Edits to a nanobody against an ASCH domain-containing protein from Chloroflexota

The starting design was a 118-residue nanobody (VHH), modelled against a stretch of helix and strand on an ASCH domain-containing protein from Chloroflexota. All structures and outcomes here were computed, and none rests on a binding measurement. Numbering is sequential along each chain, not by an antibody scheme.

Target sequence, possibly a single domain of the protein: MKALNVDQPWAELIIQGSKTIELRKTRSHHRGILAIRATKTVLVPLCLEFGLEPANLAKGAIIGTVELIDLIEMTPERFAALREQHLSQMFVPGKWKWGWVLANPKRLPTPNPCGALPGMFTLPDEIAGQIRIIR

Starting design: QVQLVESGGGLVQAGGSLRLSCAASRSISSIFLMGWYRQAPGKQRELVADIIRSGSTNYADSVKGRFTIARDNAKNTAYLQMNSLKPEDTAVYYCNALFIGRNSYKLWGQGTQVTVSS

In silico complex, binder last:
């Protein structure tokens, strides 16, 4: 099972289903189930903007899963048209080349503490097995 | 169930034109992105063109200036006008549609054959 590292509050917004497009510099050939790992980074001003209490957000843990169904190559026009899905305010040329289209968010009953490799990585078999059982 | 139906494929001589159509089998919520991919024998499926609801288009470099994608949002239908066709354009053309929302999903058509003879 693949996992993706996402800073808070973006990770929470993904699992809530409010953020359905994750912006990335690079593309992936992966499709299907994707575990969302909330990093230890919490962007407090953004939490407040979205009405989220920073202290209540999980950190350093898998908080849920989504399905990666497609990628959209971003342009300034496409970035603007998808604002309600990616929830980012400013297009930064060269930074947000790809929109990762996420579907079917499912929250774990309890966050699963997990160390990480950078970016998208393969979960240890034990953690992946635990997620499959409770999903 | 919603299905995508392609039409307009066929046999044409090099330099000729074809117009592909792709329609959803019933009226549903607006589709965010519609497009065409193609797959030649022994090759991977590749993007040809796509268009989002607002009209923003994207084209593969190999078809720029020759192909034009358009959509009719009221009918959930996309059109691919293919001009100046080359033997290299010979492939099965697949329509797709991407629905974006809380329940995002992607649909594929069955494909339509385009054959360009020299």
């Amino acid at each position: 099972m693949k996992a993706l590292n996402v800073d808070q509050p973006w990770a929470e917004l993904i699992i809530q289903g409010s953020k359905t497009i994750e912006l990335r510099k690079t593309r992936s050939h992966h499709r299907g189930i994707l575990a969302i790992r909330a990093t230890k980074t919490v962007l407090v001003p953004l939490c407040l903007e979205f009405g989220l209490e920073p202290a209540n957000l999980a950190k350093g843990a898998i908080i849920g899963t989504v399905e990666l169904i497609d990628l959209i190559e971003m342009t300034p026009e496409r970035f603007a048209a998808l604002r309600e899905q990616h929830l980012s305010q400013m297009f930064v040329p060269g930074k947000w080349k790809w929109g990762w289209v996420l579907a079917n968010p499912k929250r774990l009953p309890t966050p699963n503490p997990c160390g990480a490799l950078p970016g998208m990585f393969t979960l240890p078999d034990e953690i992946a097995g635990q997620i499959r059982i409770i999903r | 169930q919603v299905q995508l139906v392609e039409s307009g494929g066929g046999l044409v001589q090099a330099g000729g034109s074809l117009r592909l159509s792709c329609a959803a089998s019933r009226s549903i919520s607006s589709i965010f992105l519609m497009g065409w991919y193609r797959q030649a024998p022994g090759k991977q499926r590749e993007l040809v063109a796509d268009i989002i609801r607002s009209g923003s288009t994207n084209y593969a470099d190999s078809v720029k200036g020759r192909f034009t994608i358009a959509r009719d949002n009221a009918k959930n239908t996309a059109y691919l006008q293919m001009n100046s066709l080359k033997p290299e354009d010979t492939a099965v053309y697949y329509c797709n549609a991407l629905f974006i929302g809380r329940n995002s999903y992607k649909l594929w058509g069955q494909g339509t054959q385009v054959t360009v003879s020299s």

The binder's CDR2 gathered around the target's helical Arg78: Asp50 formed a salt bridge with it, Ile52 lay against it, and Ser56 hydrogen-bonded to it. Phe32 in CDR1 rested on the target's Ile72 and Leu82. From CDR3, Leu98 covered the target's strand residues Asp70, Ile72 and Val101, Ile100 met its Gln85, and Lys106 paired with its Asp70.

1. The first edit was S56D. The binder's Ser56 had leaned on the target's Glu77 and made both backbone and side-chain hydrogen bonds with Arg78. The result was a large predicted loss against the starting design. The variant could not be placed reliably, so no contacts explain this, though a new carboxylate near Glu77 may have been hard to accommodate in this setting.

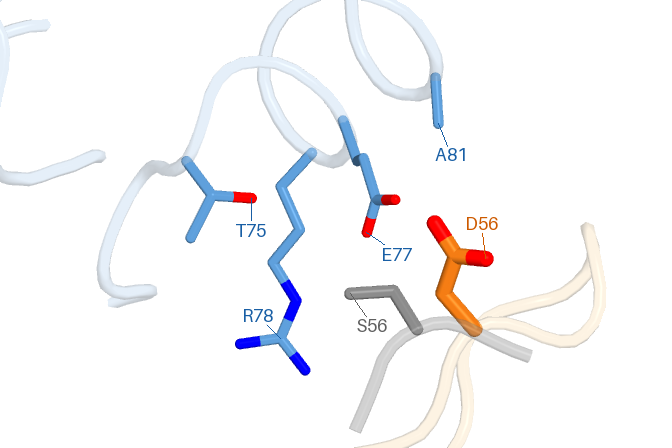
S56D with target Thr75, Glu77, Arg78 and Ala81; close-ups show the old side chain in gray, the new one in orange and target residues in blue. The close-ups each come from a single predicted structure, whose polar contacts are dashed; the text counts only contacts that most of the models share.

2. L98I changed the CDR3 leucine that covered the target's Asp70, Ile72 and Val101. Predicted affinity was lower than for the starting design. Ile98 kept only Asp70, while the binder's Leu33 picked up Ile72 and its Ile100 picked up Val101. Isoleucine branches closer to the backbone, and that shape probably fitted the hydrophobic patch less well.

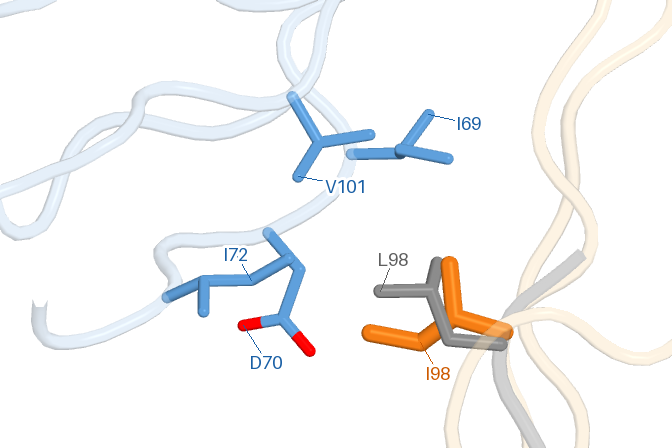
L98I with target Ile69, Asp70, Ile72 and Val101.

3. I100H+G101N altered adjacent CDR3 residues of the binder: Ile100 had rested on the target's Gln85, and Gly101 had grazed its Thr20. The calculation strongly disfavored the pair and gave no trustworthy binding arrangement. Losing a hydrophobic side chain or a flexible glycine could each have mattered, and the effects cannot be separated.

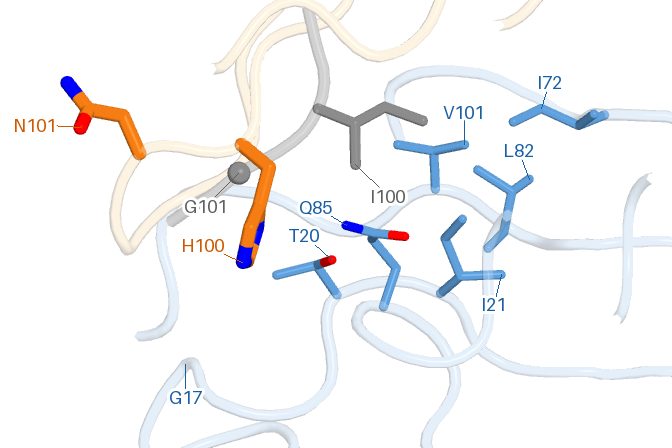
I100H+G101N with target residues including Thr20, Ile72, Leu82, Gln85 and Val101.

4. N58L replaced a CDR2 asparagine that only brushed the target's Glu73 and Arg78. It brought a predicted gain over the starting design and was carried forward. Leu58 settled against both residues. Long charged side chains have nonpolar stems, and leucine probably made better use of these than the polar amide had.

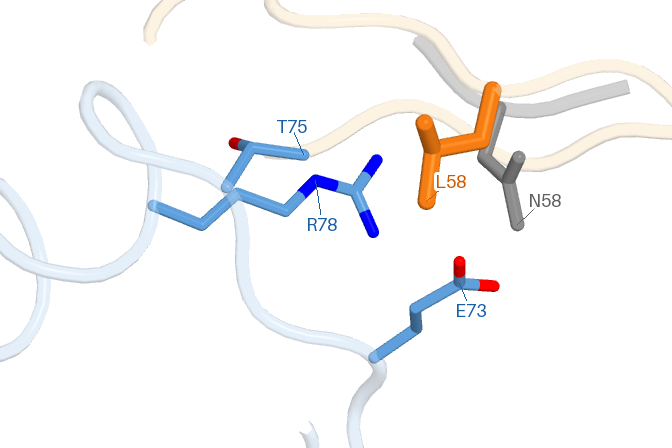
N58L with target Glu73, Thr75 and Arg78.

5. L58D put an acid in place of that leucine, which lay against the target's Glu73 and Arg78. The edit was expected to hurt relative to the best design so far, the N58L variant. Asp58 lost the packing and sat near Glu73 without forming a salt bridge to Arg78. Repulsion and lost nonpolar contact were the likely costs.

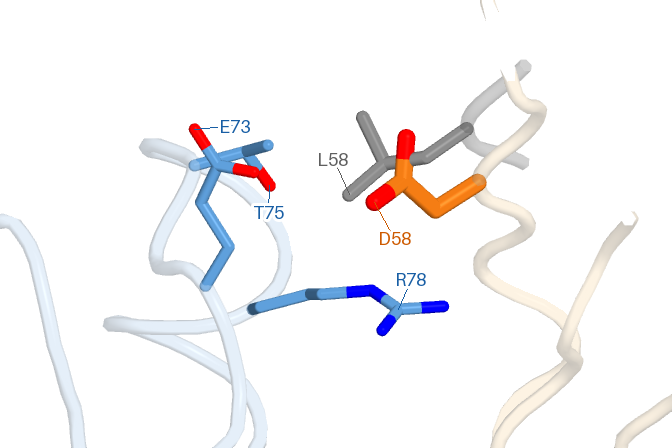
L58D with target Glu73, Thr75 and Arg78.

6. I51Q changed a CDR2 isoleucine that had only marginal contact with the target's Arg78. Predicted affinity fell below that of the N58L variant. Gln51 stayed just as marginal, while the binder's Phe32 reached the target's Gln85 and its Leu98 reached Ile69. These contacts do not explain the loss. Position 51 usually points into a nanobody's core, where a polar residue might unsettle the loop.

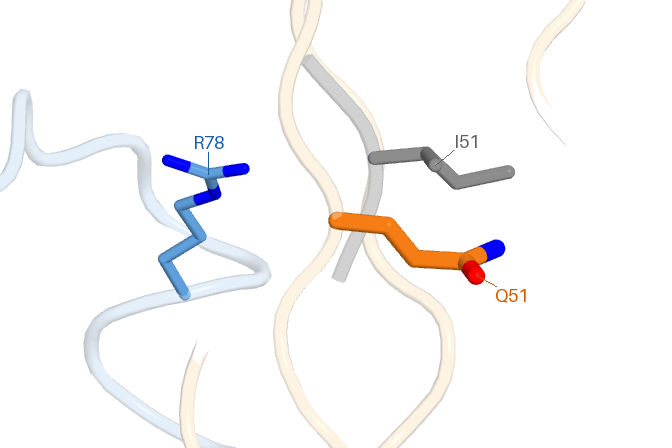
I51Q with target Arg78.

7. T57E exchanged a CDR2 threonine at the fringe of the target's Arg78 for glutamate. This was predicted to be very harmful compared with the best design so far. No dependable model of the complex emerged, leaving the cause open. Extra negative charge may have been unwelcome, since Arg78 has the acidic Glu73 and Glu77 for neighbors.

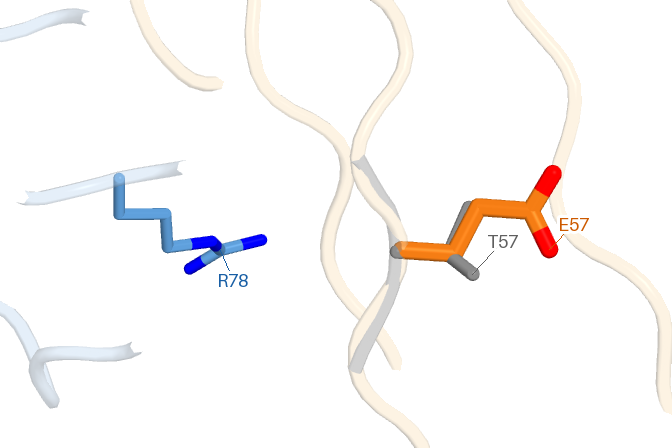
T57E laid onto the earlier design's pose, with target Arg78.

8. S56D was tried again, now with Leu58 in the binder. Ser56 still touched the target's Glu77 and hydrogen-bonded to Arg78. This time the calculation favored the edit, and N58L+S56D became the best design so far. Asp56 kept the backbone hydrogen bond, formed a salt bridge with Arg78 and hydrogen-bonded to the target's Thr75, although it lay against the like-charged Glu77. Only Leu58 distinguished this variant from the first. Its packing may have steadied the loop enough for the salt bridge to outweigh the repulsion, though the reversal could also reflect uncertainty in the prediction.

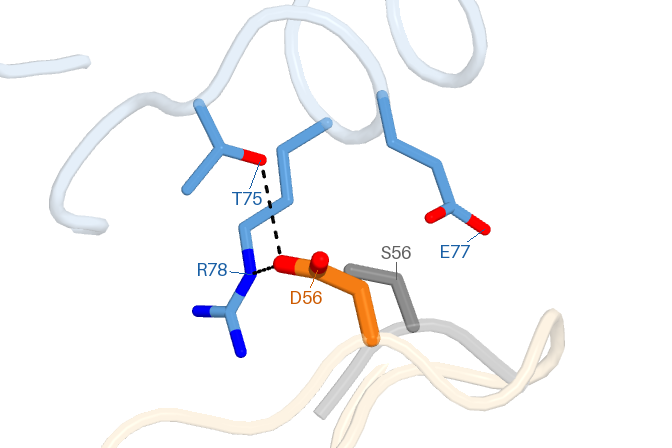
S56D with target Thr75, Glu77 and Arg78.

9. F32W+D56E enlarged two binder residues. Phe32 had been lying on the target's Ile72, Ala81 and Leu82, and Asp56 had engaged its Thr75, Glu77 and Arg78. Predicted affinity was far lower than for the best design so far, and the binder's placement became uncertain. Tryptophan may have crowded the hydrophobic patch, or glutamate may have overshot aspartate's partners; neither edit was tested alone.

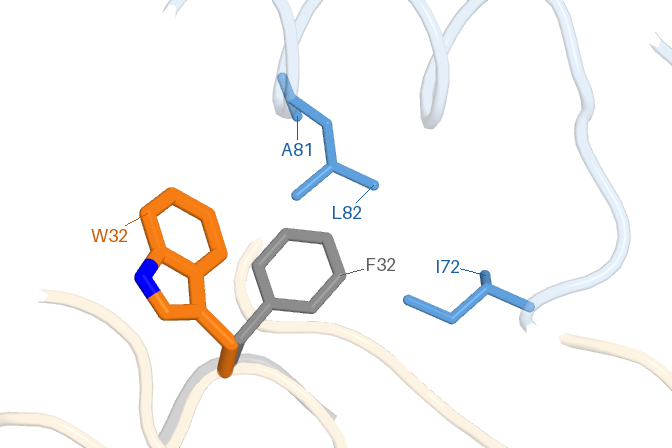
F32W, from F32W+D56E, laid onto the earlier design's pose with target Ile72, Ala81 and Leu82.

10. I28V+S104N combined edits in CDR1 and CDR3. The binder's Ile28 had no lasting contact with the target, and its Ser104 only skimmed the target's Ile69, Val101, Leu102 and Ala103. The pair was predicted to be helpful, and both edits joined N58L+S56D in the best design so far. Asn104 hydrogen-bonded to the target's Thr20 and the backbone of Leu102 and rested on Val101. Val28 made no steady contact, and the binder's Leu98 came off Asp70. The longer reach of an amide that both donates and accepts hydrogen bonds is a plausible explanation, but no variant isolated it from I28V.

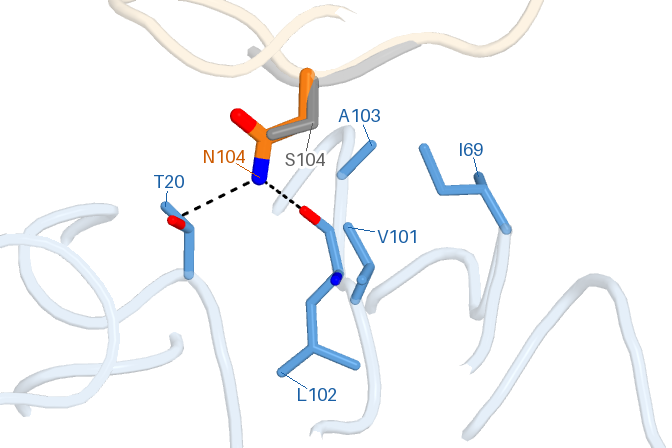
S104N, from I28V+S104N, with target Thr20, Ile69, Val101, Leu102 and Ala103.

11. Y105W swapped aromatic rings at a CDR3 position that only just reached the target's Ile69. Predicted affinity was about unchanged, and the best design so far kept tyrosine. Trp105 touched Ile69 no more firmly, so the larger ring apparently found no additional surface to cover.

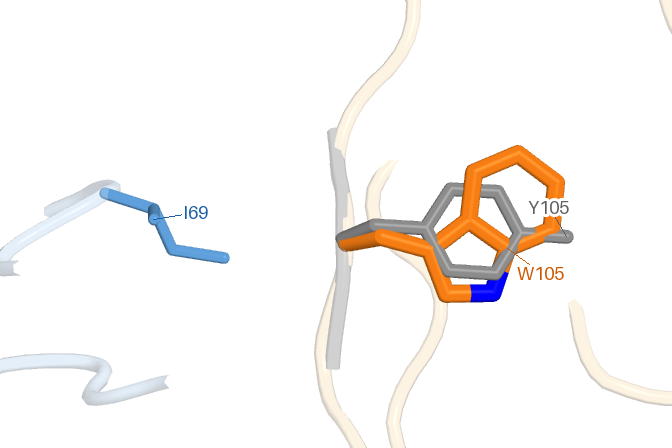
Y105W with target Ile69.

12. L98K replaced the binder's leucine that now sat on the target's Ile72 and Val101. A large predicted loss followed, and the calculation could not settle on a bound position. Putting a charged group on that hydrophobic patch probably cost more than any attraction to the target's nearby Asp70 could repay.

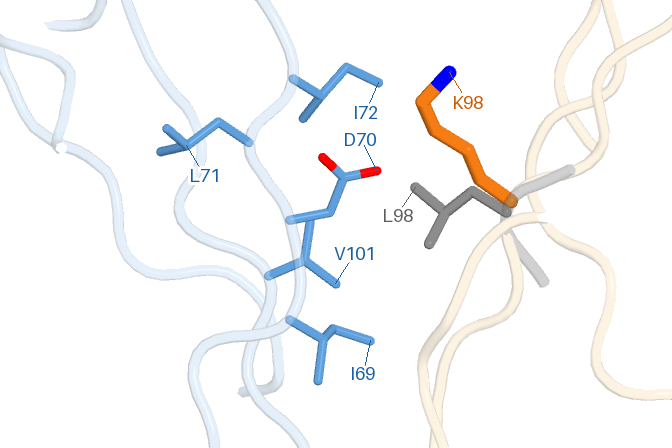
L98K with target Ile69, Asp70, Leu71, Ile72 and Val101.

13. D56Y+N104D edited two polar contacts. The binder's Asp56 had bonded to the target's Thr75 and Arg78 from beside Glu77, and its Asn104 to Thr20 and the Leu102 backbone. The combination was expected to hurt badly relative to the best design so far. Tyr56 lay against Glu77 and hydrogen-bonded to it, but the bonds to Thr75 and Arg78 disappeared, as did one from the binder's Ser54 to Glu77. Asp104 retained only faint contacts, perhaps because a carboxylate cannot donate hydrogen bonds as an amide does. Both sites lost interactions, so neither edit can be singled out.

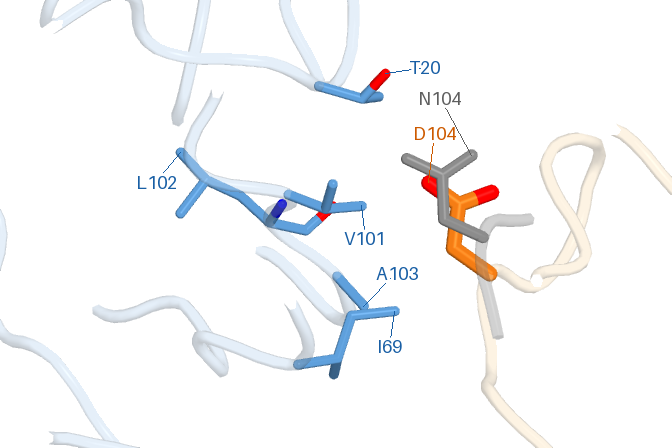
N104D, from D56Y+N104D, with target Thr20, Ile69, Val101, Leu102 and Ala103.

14. L98Y put an aromatic residue where the binder's leucine covered the target's Ile72 and Val101. Predicted affinity dropped far below that of the best design so far. Tyr98 hydrogen-bonded to the target's Asp70 and Leu71 backbone and lay against Asp70 and Ile72, but left Val101. The binder's Ile100 gained Val101 and lost the target's Leu82. The ring probably disturbed the hydrophobic fit by more than its new bonds were worth, consistent with isoleucine and lysine also falling short of leucine.

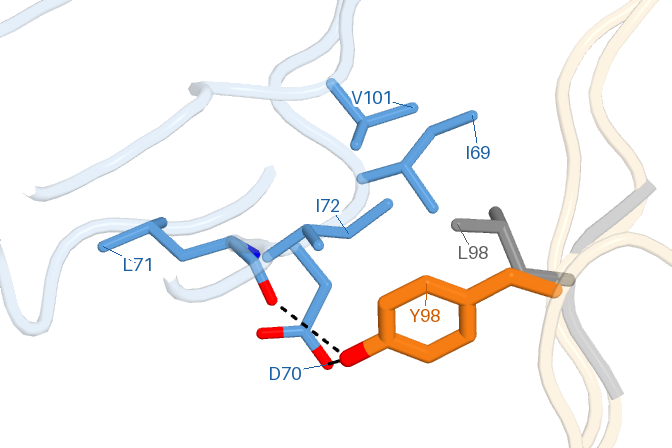
L98Y with target Ile69, Asp70, Leu71, Ile72 and Val101.

15. R53K changed a CDR2 arginine that made no consistent contact with the target. The edit was predicted to be harmless but no improvement, and it was not kept. Lys53 also stayed clear of the target, so exchanging positive side chains presumably left the interface much as it was.

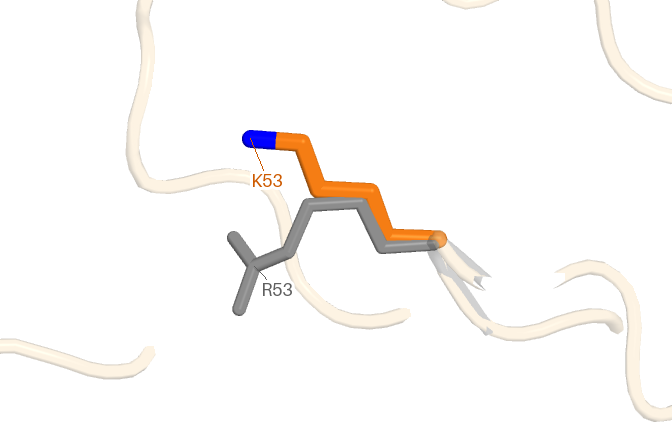
R53K, with no target residue close enough to be drawn.

16. L33E replaced a CDR1 leucine that rested on the target's Ile72. The calculation disfavored it against the best design so far. Glu33 formed a salt bridge with the target's Arg78 but gave up Ile72 and came close to Asp70, which the binder's Leu98 touched again. Lost hydrophobic contact and like-charge repulsion probably outweighed the new ion pair.

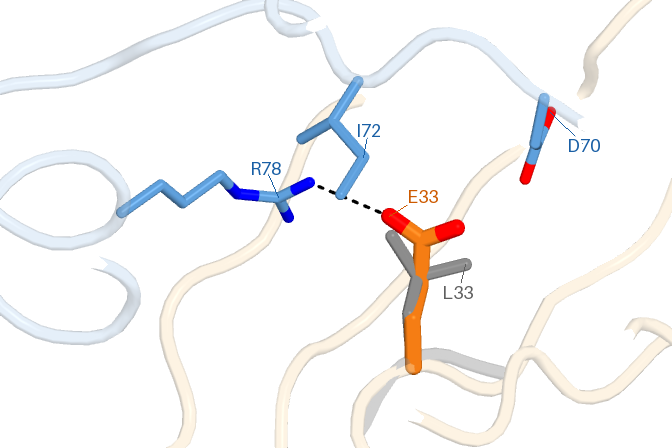
L33E with target Asp70, Ile72 and Arg78.

The best design overall was variant 10, carrying I28V+S56D+N58L+S104N. It showed a large predicted gain over the starting design, and its interface was modelled with confidence.

Final design: QVQLVESGGGLVQAGGSLRLSCAASRSVSSIFLMGWYRQAPGKQRELVADIIRSGDTLYADSVKGRFTIARDNAKNTAYLQMNSLKPEDTAVYYCNALFIGRNNYKLWGQGTQVTVSS

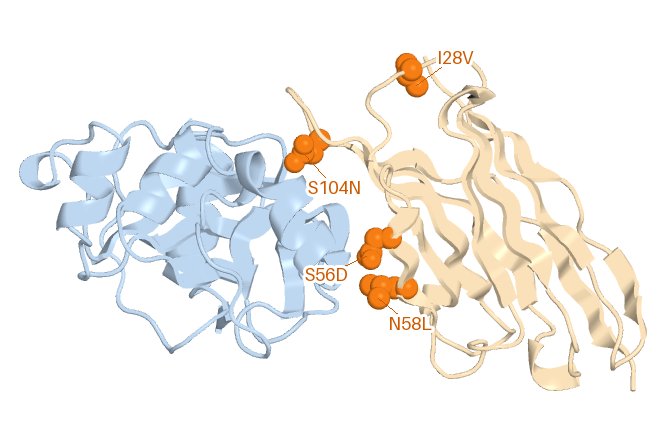
The whole final complex, with the target in pale blue, the binder in pale orange and side chains that differ from the start as orange spheres.

The predictions favored a binder that covers the target's Ile72, Val101, Ala81 and Leu82 with well-fitted nonpolar side chains, supplied here by Phe32, Leu33, Leu98 and Ile100. Leucine was preferred at binder position 98 over a beta-branched, charged or aromatic residue, and at 33 over glutamate. Phe32 and Ile100 were changed only in paired edits, so their individual requirements are less certain.

Around the target's Arg78, the calculations favored salt bridges from the binder's Asp50 and Asp56, with nonpolar support from Ile52 and Leu58. Asp56 was favored only alongside Leu58. At the rim, the favored design hydrogen-bonded to the target's Glu77 through Ser54, paired with its Asp70 through Lys106, and reached its Thr20 and Leu102 backbone through a neutral amide at 104. Asp50, Ile52, Ser54 and Lys106 were never varied, and conservative edits at binder positions 53 and 105 made little predicted difference.

The predictions argued against acids at binder positions 33, 57 and 58, a polar replacement for the binder's Ile51, and trading hydrophobic fit for a new hydrogen bond or salt bridge. The target's Asp70, Glu73 and Glu77 all flank this site, so negative charge added to reach Arg78 was favored only when precisely placed.